Designing an antibody Fv against a DUF1450 protein

The target is a DUF1450 domain-containing protein from Alicyclobacillus: MEGLVVIEVCANNRLHGGWLGETERRVPGATVLETDCTNTCGLCQVHAFAYVNGKLVHDPDPARCVEKIEDEARAVLRWLTSGEDEKGAP

The starting Fv, with VH and VL each numbered sequentially, is: VH: EVQLVESGGGLVKPGGSLRLSCAASGFTFSNNAMNWVRQAPGKGLEWVGRITPKTYDDPTDYAAPVKGRFTISRDDSKNTLYLQMNSLKSEDTAVYYCTTYDTTATPENYEAYWGQGTLVTVSS VL: QSVLTQPPSVSGAPGQRVTISCTGSSSIDVGYRPIYWYQQLPGTAPKLIIYGDNPPPSGVPDRFSASKSGPSASLAITGLQAEDEADYYCQSYGNSNTNIYVFGTGTKVTVL

Structure prediction before any mutation:
Amino acid sequence: MEGLVVIEVCANNRLHGGWLGETERRVPGATVLETDCTNTCGLCQVHAFAYVNGKLVHDPDPARCVEKIEDEARAVLRWLTSGEDEKGAP
Amino acid sequence: EVQLVESGGGLVKPGGSLRLSCAASGFTFSNNAMNWVRQAPGKGLEWVGRITPKTYDDPTDYAAPVKGRFTISRDDSKNTLYLQMNSLKSEDTAVYYCTTYDTTATPENYEAYWGQGTLVTVSS
Amino acid sequence: QSVLTQPPSVSGAPGQRVTISCTGSSSIDVGYRPIYWYQQLPGTAPKLIIYGDNPPPSGVPDRFSASKSGPSASLAITGLQAEDEADYYCQSYGNSNTNIYVFGTGTKVTVL
């Protein structure tokens, strides 16, 4: 099943080398999706970044970038599930 | 081989100013965020501030105790990081390190690089 | 605020196992964050020795290991040797632009 939160990472991104390999386990309900890079934004080969339900998250430190991505994903999941599960915080 | 070499430390009176430098080599300096971390004698490590690459709109961030007094800058053409310290206080006495991370690493190869540090002593 | 608390000191005889805990305040949840471990030998700069619970990188003895359990992270040193006598720091990320990196309070390891 796809999660409620989609984390999009392009193939040429500095995070592509396995940095998000444990993210789906650490954030149940999130799905990591690799996308093709068109290089239209100028970010793909220089930056560590992802889009969390379309919101750009980036940091020049790839480990910190992963932390920020997962924090954003958890925040979105809490918001999406708050009306259905009053105790859904991690 | 990555090397970071700090310089410019010394003795300064309270209220004075000092400028530290960090010469970098062995990596593409312009692609890396750079940090200052300090350690008071006999104390633990304390993050001072960070400057990001120009591709991230060159923003700086500072720890609360130094914000407004310290300024981080960089010169990518000289592979050099700077820390301008103004309005120095005795609690600023520390060894100052520049640090960075390998931005091209995988999680399995992730490394941090530190210089040897430079001592700043603020004393009357 | 964002604090990583470590015991001030631990000690062990050569060959023994010692552990160093790192516990986050309410604003740093160690269970969700990567934890770095640094060794600082006397008179030297800190050296990163472990990230998370990965094996130690090249140049770090495999007797160093790290783990996380609930609110705490731990560094273990097995087969303790005289050269392991140093200060050890955990490090993580804070929640704001005024504490991007947060270091633990530090632990002195003494080899008896």
């Amino acid at each position: 099943m796809e999660g409620l939160v989609v984390i999009e990472v392009c193939a040429n991104n500095r995070l592509h080398g396995g940095w998000l390999g444990e993210t789906e386990r650490r954030v149940p309900g999130a799905t990591v999706l690799e996308t093709d890079c068109t290089n239209t934004c100028g970010l793909c080969q220089v930056h560590a970044f992802a889009y969390v339900n379309g919101k750009l998250v980036h940091d020049p430190d790839p480990a910190r970038c992963v932390e920020k991505i997962e924090d954003e994903a958890r925040a979105v999941l809490r918001w999406l599930t708050s009306g259905e599960d009053e105790k859904g915080a991690p | 081989e990555v090397q970071l070499v700090e310089s410019g430390g010394g003795l300064v009176k309270p209220g004075g100013s000092l400028r530290l430098s960090c010469a970098a080599s062995g990596f593409t300096f312009s692609n890396n965020a750079m940090n200052w971390v300090r350690q008071a004698p006999g104390k633990g490590l304390e993050w001072v501030g960070r400057i990001t690459p120009k591709t991230y709109d060159d923003p700086t961030d500072y720890a609360a105790p130094v914000k407004g007094r310290f300024t981080i800058s960089r010169d990518d053409s000289k592979n050099t990081l700077y820390l301008q310290m103004n309005s120095l206080k005795s609690e600023d006495t520390a060894v100052y390190y520049c640090t960075t991370y390998d931005t091209t690493a995988t999680p399995e190869n992730y490394e941090a690089y530190w210089g040897q540090g430079t001592l700043v002593t603020v004393s009357s | 605020q964002s604090v990583l608390t470590q015991p001030p000191s631990v000690s062990g005889a050569p060959g023994q196992r010692v552990t160093i805990s790192c516990t986050g305040s309410s604003s740093i949840d160690v269970g969700y964050r990567p934890i770095y471990w640094y060794q600082q030998l006397p008179g030297t700069a800190p050296k990163l020795i472990i990230y998370g619970d990965n094996p130690p990188p090249s140049g770090v003895p495999d007797r160093f290991s790290a783990s996380k359990s609930g609110p705490s992270a731990s560094l273990a040193i097995t087969g303790l040797q005289a050269e392991d006598e140093a200060d050890y720091y955990c490090q993580s990320y804070g929640n704001s632009n005024t504490n991007i990196y947060v270091f633990g309070t530090g632990t002195k390891v003494t080899v008896l």

All structures and binding effects here are computed predictions, not laboratory measurements.

Problem: The backbone of VH A105 hydrogen-bonds to target W19, while VH Y110 rests against target W19 and A63 and hydrogen-bonds to D61. What do VH A105S and VH Y110R do together?

Solution: Predicted binding is far weaker, and the starting design remains the incumbent, the best so far. The variant has no reliable binding pose, so neither swap can be singled out.

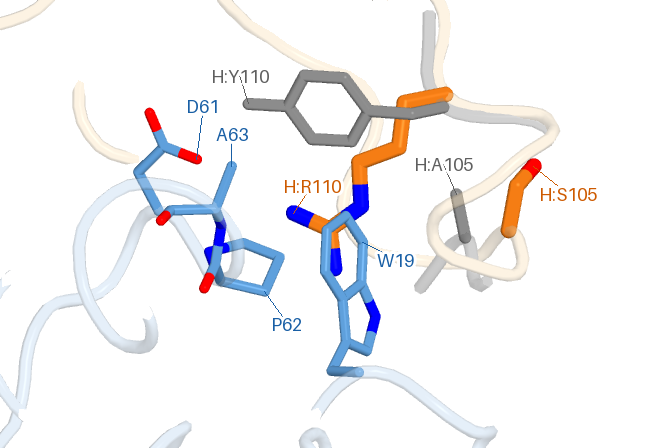
VH Y110R and A105S are overlaid on the earlier pose near target W19, D61 and A63, with old side chains gray, new ones orange and target residues blue. Each close-up shows one of several predicted models, with close polar atoms joined by dashes; a bond that most other predictions lack is treated as absent in the text.

Problem: VH Y101 lies against target D61, and VL Y36 against target A63. How do VH Y101H and VL Y36F fare?

Solution: Predicted binding is essentially unchanged, and the incumbent stays. The histidine hydrogen-bonds to target D61, but VL Y101 loses its own bond there and the phenylalanine only grazes target A63. Gains and losses may cancel.

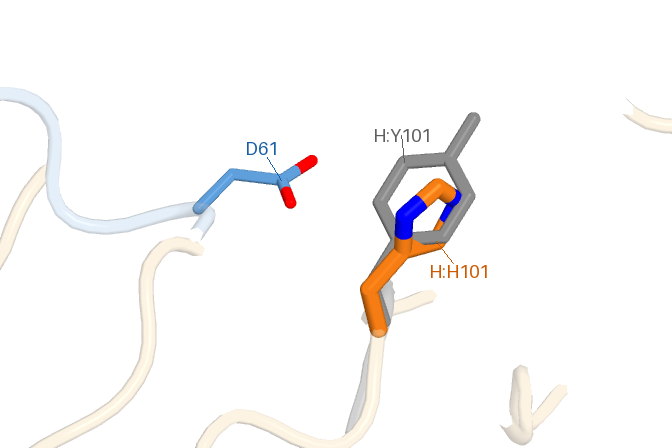
VH Y101H is shown beside target D61.

Problem: VH Y56 covers target H47, H58, D59 and P60, and VH P107 meets target G18 and W19. What follows from VH Y56K and VH P107K?

Solution: The pair is computed to be highly unfavorable, with no dependable pose. Flexible, charged lysines probably replace the packing of these two rings poorly.

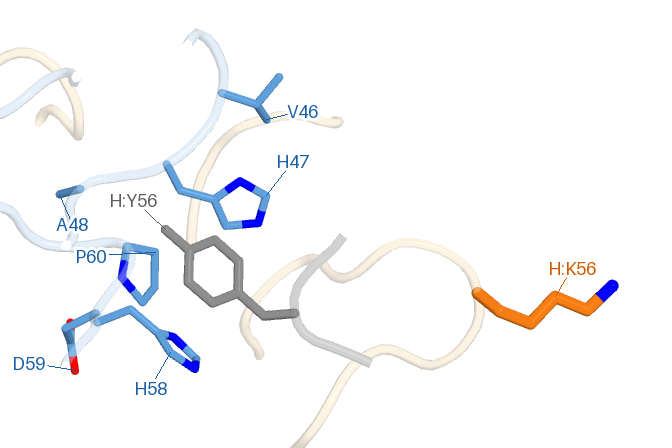
VH Y56K is overlaid on the earlier pose near target H47, H58, D59 and P60.

Problem: VH Y101 touches target D61, while VL Y93 hydrogen-bonds to that aspartate and contacts target A63, R64 and E67. What about VH Y101F with VL Y93E?

Solution: This variant underperforms badly in silico and cannot be placed with confidence. A glutamate near target D61 and E67 may be repelled, though the VH swap could also contribute.

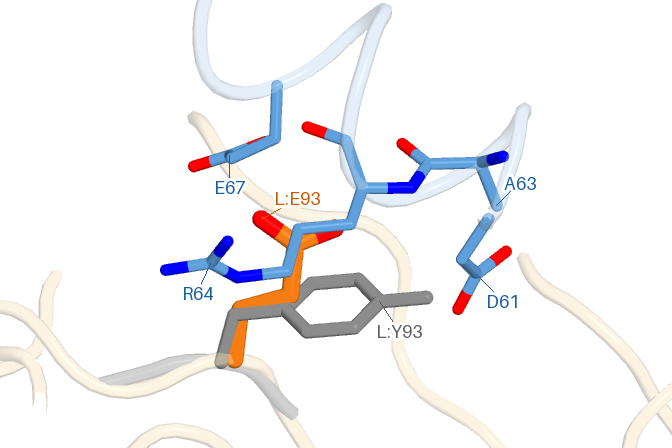
VL Y93E is overlaid on the earlier pose near target D61, A63, R64 and E67.

Problem: VH Y56 sits on the target patch around H58, and VL Y32 leans on target R74. How does binding respond to VH Y56M and VL Y32K?

Solution: Predicted binding is much weaker, and no trustworthy pose emerges. Methionine may lack the flat face this patch suits, but its effect is entangled with the lysine's.

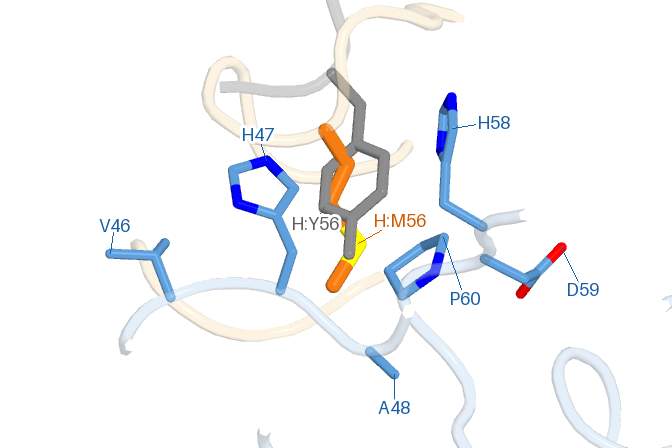
VH Y56M is overlaid on the earlier pose near target H47, H58, D59 and P60.

Problem: VH Y101D and VL Y36Q replace the tyrosines touching target D61 and A63, respectively. What is the effect?

Solution: The swaps are computed to be strongly unfavorable. The pose is uncertain, but placing an aspartate beside target D61 while removing two rings is a plausible cause.

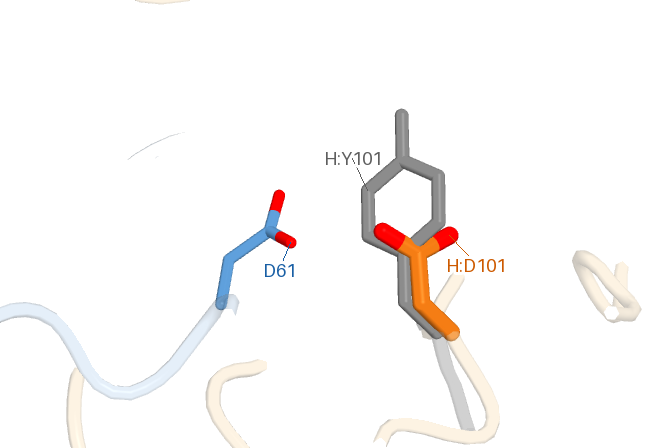
VH Y101D is overlaid on the earlier pose beside target D61.

Problem: VH N31 just brushes target R14, and VL I100 rests on target R64. What comes of VH N31P with VL I100L?

Solution: The design falls far below the incumbent in silico, without a credible pose. Proline might distort CDR-H1, but no contacts are available to explain the drop.

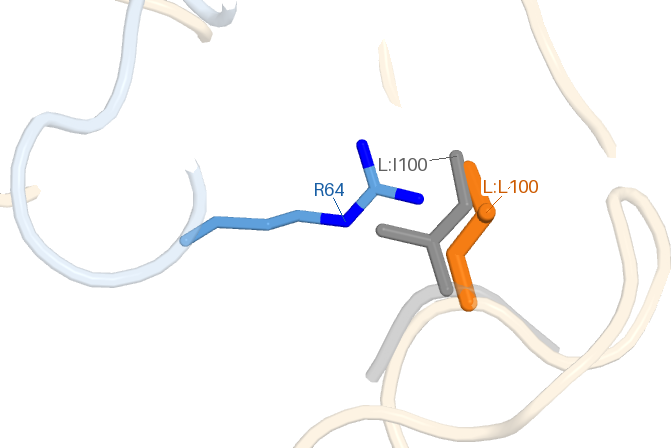
VL I100L is overlaid on the earlier pose beside target R64.

Problem: VH T103 hydrogen-bonds to target R14, and VL Y32 contacts target R74. Where do VH T103P and VL Y32R lead?

Solution: Predicted binding is weaker. The swaps remove a hydroxyl near one target arginine and add positive charge near another, but with the pose unresolved, neither is clearly the cause.

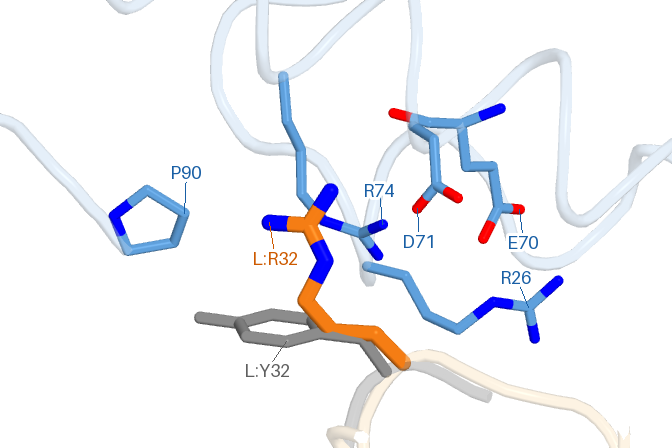
VL Y32R is overlaid on the earlier pose near target E70, D71 and R74.

Problem: VH T103 and VL Y101 hydrogen-bond to target R14 and D61, respectively. What happens with VH T103I and VL Y101H?

Solution: The variant underperforms by a wide margin in silico, leaving the starting design as incumbent. The shorter histidine may not reach target D61, although no reliable pose confirms this.

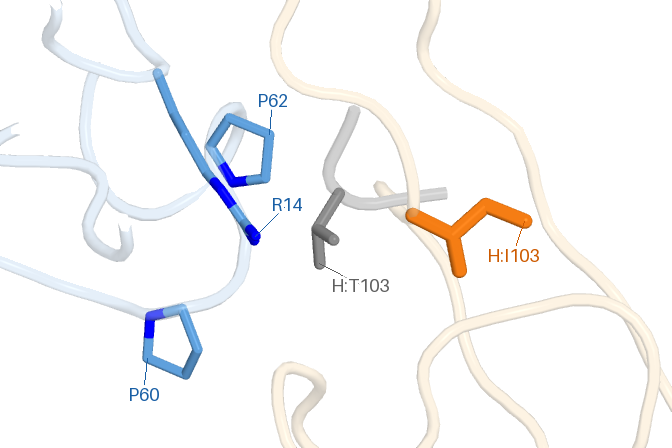
VH T103I is overlaid on the earlier pose near target R14, P60 and P62.

Problem: VH R50 forms a salt bridge with target D59 and sits near target R64, while VL Y32 lies against target R74. How does a round with VH R50E and VL Y32R turn out?

Solution: Predicted binding is stronger, and both swaps enter the incumbent. VH E50 now forms a salt bridge with target R64, VL Y101 replaces VL I100 against that arginine, and VL N99 gains a hydrogen bond to target K68. VL Y93 loses contact with target A63. Turning repulsion into attraction at target R64 is the likelier benefit, since VL R32 faces a like charge in target R74, but neither swap is tested alone.

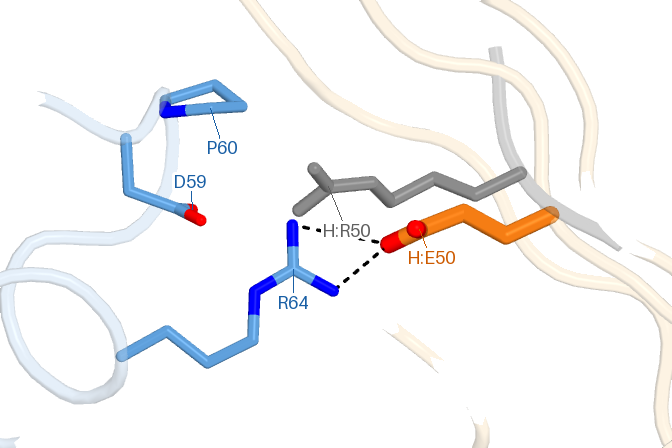
VH R50E is shown with target D59, P60 and R64.

Problem: In this incumbent, VH N31 contacts target V46 and VH T106 contacts target G17. What do VH N31L and VH T106G bring?

Solution: They are computed to be very unfavorable and are dropped. The leucine keeps target V46 and adds a backbone hydrogen bond to target R14, while the glycine hardly reaches target G17 and W19. VH T103 gains contact with target W19, but VH A105 loses its backbone bond there, and VL P34 and VL Y101 lose their packing against target E67 and R64. These scattered losses may outweigh the gains.

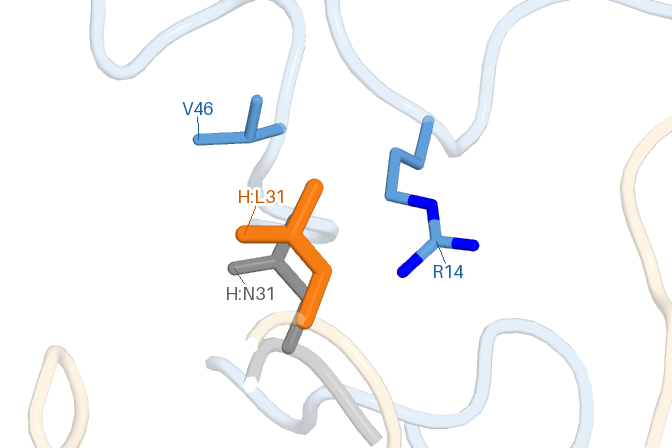
VH N31L is shown with target R14 and V46.

Problem: VH Y110 contacts target W19 and A63 and hydrogen-bonds to D61, while VL Y36 skims target D61, A63 and R64. What results from VH Y110F and VL Y36H?

Solution: Predicted binding is far weaker, with no convincing pose. Phenylalanine offers target D61 no polar partner, which may matter, though the histidine could share responsibility.

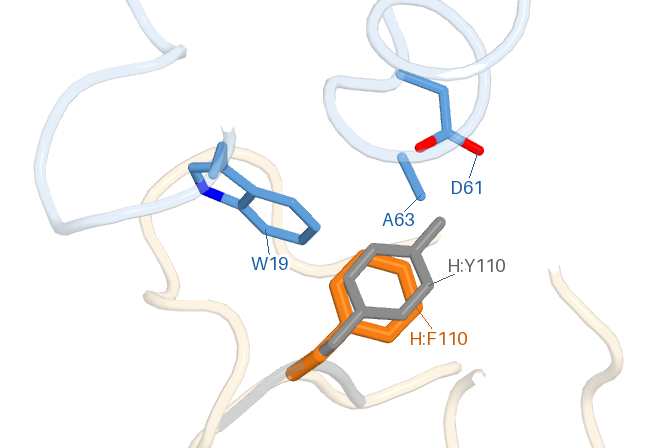
VH Y110F is shown with target W19, D61 and A63.

Problem: VH T103 hydrogen-bonds to target R14 and touches P62, whereas VL T98 has no lasting target contact. What if both become proline, through VH T103P and VL T98P?

Solution: The variant outperforms the incumbent in silico and replaces it. VH P103 only grazes target R14 and P62, and VL P98 makes no consistent contact. Elsewhere, VH Y101 gains a hydrogen bond to the backbone of target P60 and contact with P62, and VL N99 bonds to target R64 as VL Y101 stops packing there. The prolines may act indirectly, by shaping their loops.

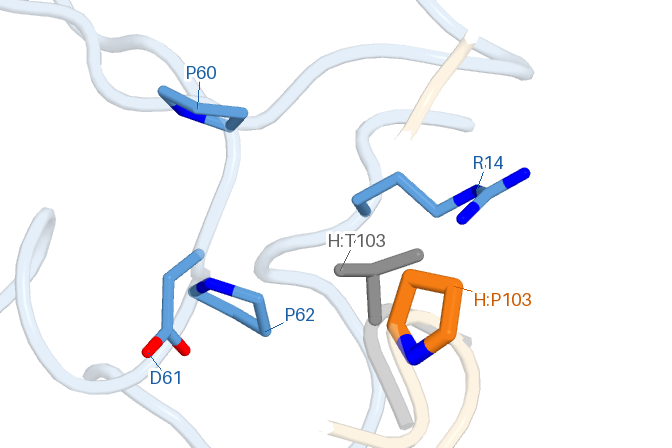
VH T103P is shown with target R14, P60, D61 and P62.

Problem: VH T106 lies against target G17, and VH Y110 still engages target W19, A63 and D61. How do VH T106G and VH Y110R perform?

Solution: The pair is computed to be favorable and is carried forward. VH R110 stays against target W19 and forms a salt bridge with D61, while the glycine makes only glancing contact. VH N31 and VH Y56 pick up target V46 and L43, respectively, as VH Y101 loses contacts with target P60 and D61. The salt bridge plausibly helps. Both swaps appeared earlier in losing pairs, so their value seems to depend on the surrounding sequence.

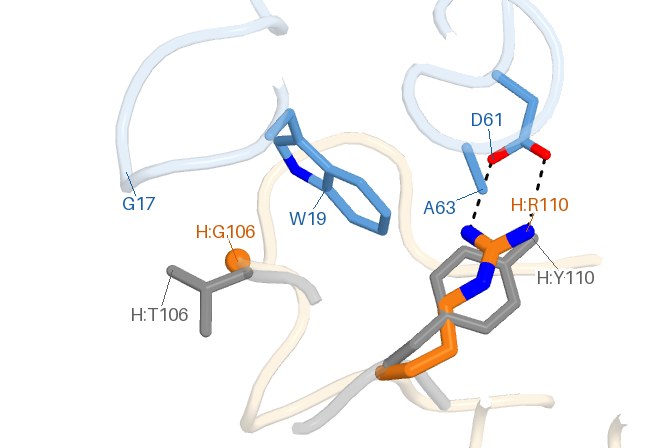
VH Y110R and T106G are shown with target G17, W19, D61 and A63.

Problem: VH E50 pairs with target R64, and VL N54 has no persistent target contact. What do VH E50R and VL N54Y do?

Solution: Predicted binding is much weaker, and the incumbent stands. The pose is unreliable, but the arginine probably restores repulsion with target R64.

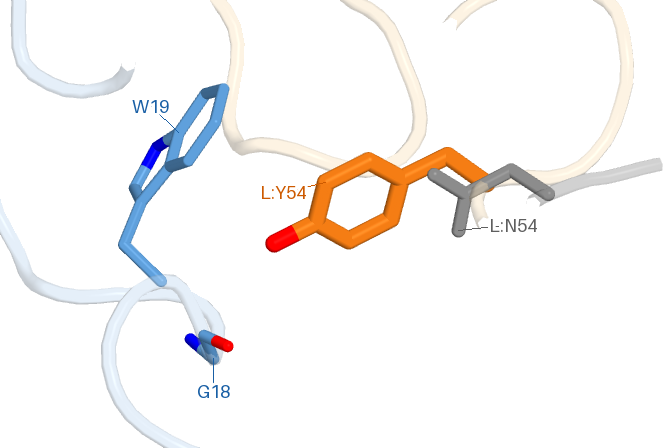
VL N54Y is overlaid on the earlier pose near target G18 and W19.

Problem: VL P34 rests on target E67, and VH E50 bridges to target R64. What about VL P34I with VH E50R?

Solution: This design underperforms heavily in silico and has no dependable pose. Two large losses sharing VH E50R suggest that the glutamate matters, though each includes another swap.

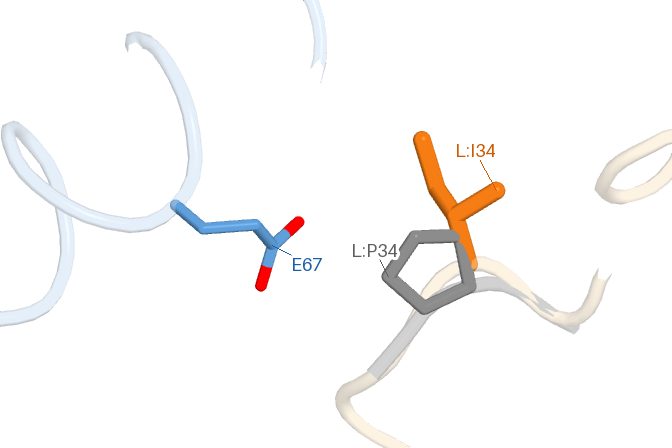
VL P34I is overlaid on the earlier pose beside target E67.

The best design overall carries VH R50E, T103P, T106G and Y110R, with VL Y32R and T98P. Its predicted binding is far stronger than the starting design's, and its interface is modelled with moderate confidence. Its sequence is: VH: EVQLVESGGGLVKPGGSLRLSCAASGFTFSNNAMNWVRQAPGKGLEWVGEITPKTYDDPTDYAAPVKGRFTISRDDSKNTLYLQMNSLKSEDTAVYYCTTYDPTAGPENREAYWGQGTLVTVSS VL: QSVLTQPPSVSGAPGQRVTISCTGSSSIDVGRRPIYWYQQLPGTAPKLIIYGDNPPPSGVPDRFSASKSGPSASLAITGLQAEDEADYYCQSYGNSNPNIYVFGTGTKVTVL

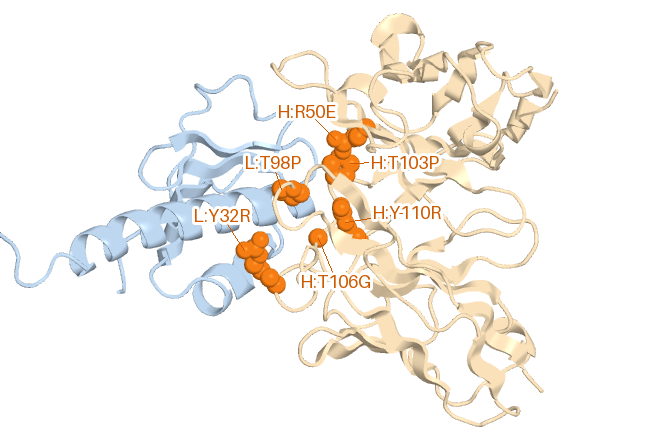
The final complex shows the target in pale blue and the binder in pale orange, with changed side chains as orange spheres.

For this target, the predictions favor complementary charges: an acid at VH 50 facing target R64, arginine at VH 110 reaching target D61 while lying against W19, and the unchanged VL R33 pairing with target E67 and D71. VL N99 and VL Y101 add hydrogen bonds around target R64.

The favored design also keeps an aromatic ring at VH 56 against target L43, H47 and H58, compact side chains at VH 33, 52 and 53 around target P60, and VH A105 and P107 at target W19. Prolines at VH 103 and VL 98 suit it, with VL P98 ending up against target R64, E67 and K68.

The predictions disfavor variants that return positive charge to VH 50, put acids at VH 101 or VL 93 near target D61, remove the ring at VH 56, or leave VH 110 without a polar group. Because every round pairs two swaps, these preferences are inferences that may shift in another sequence.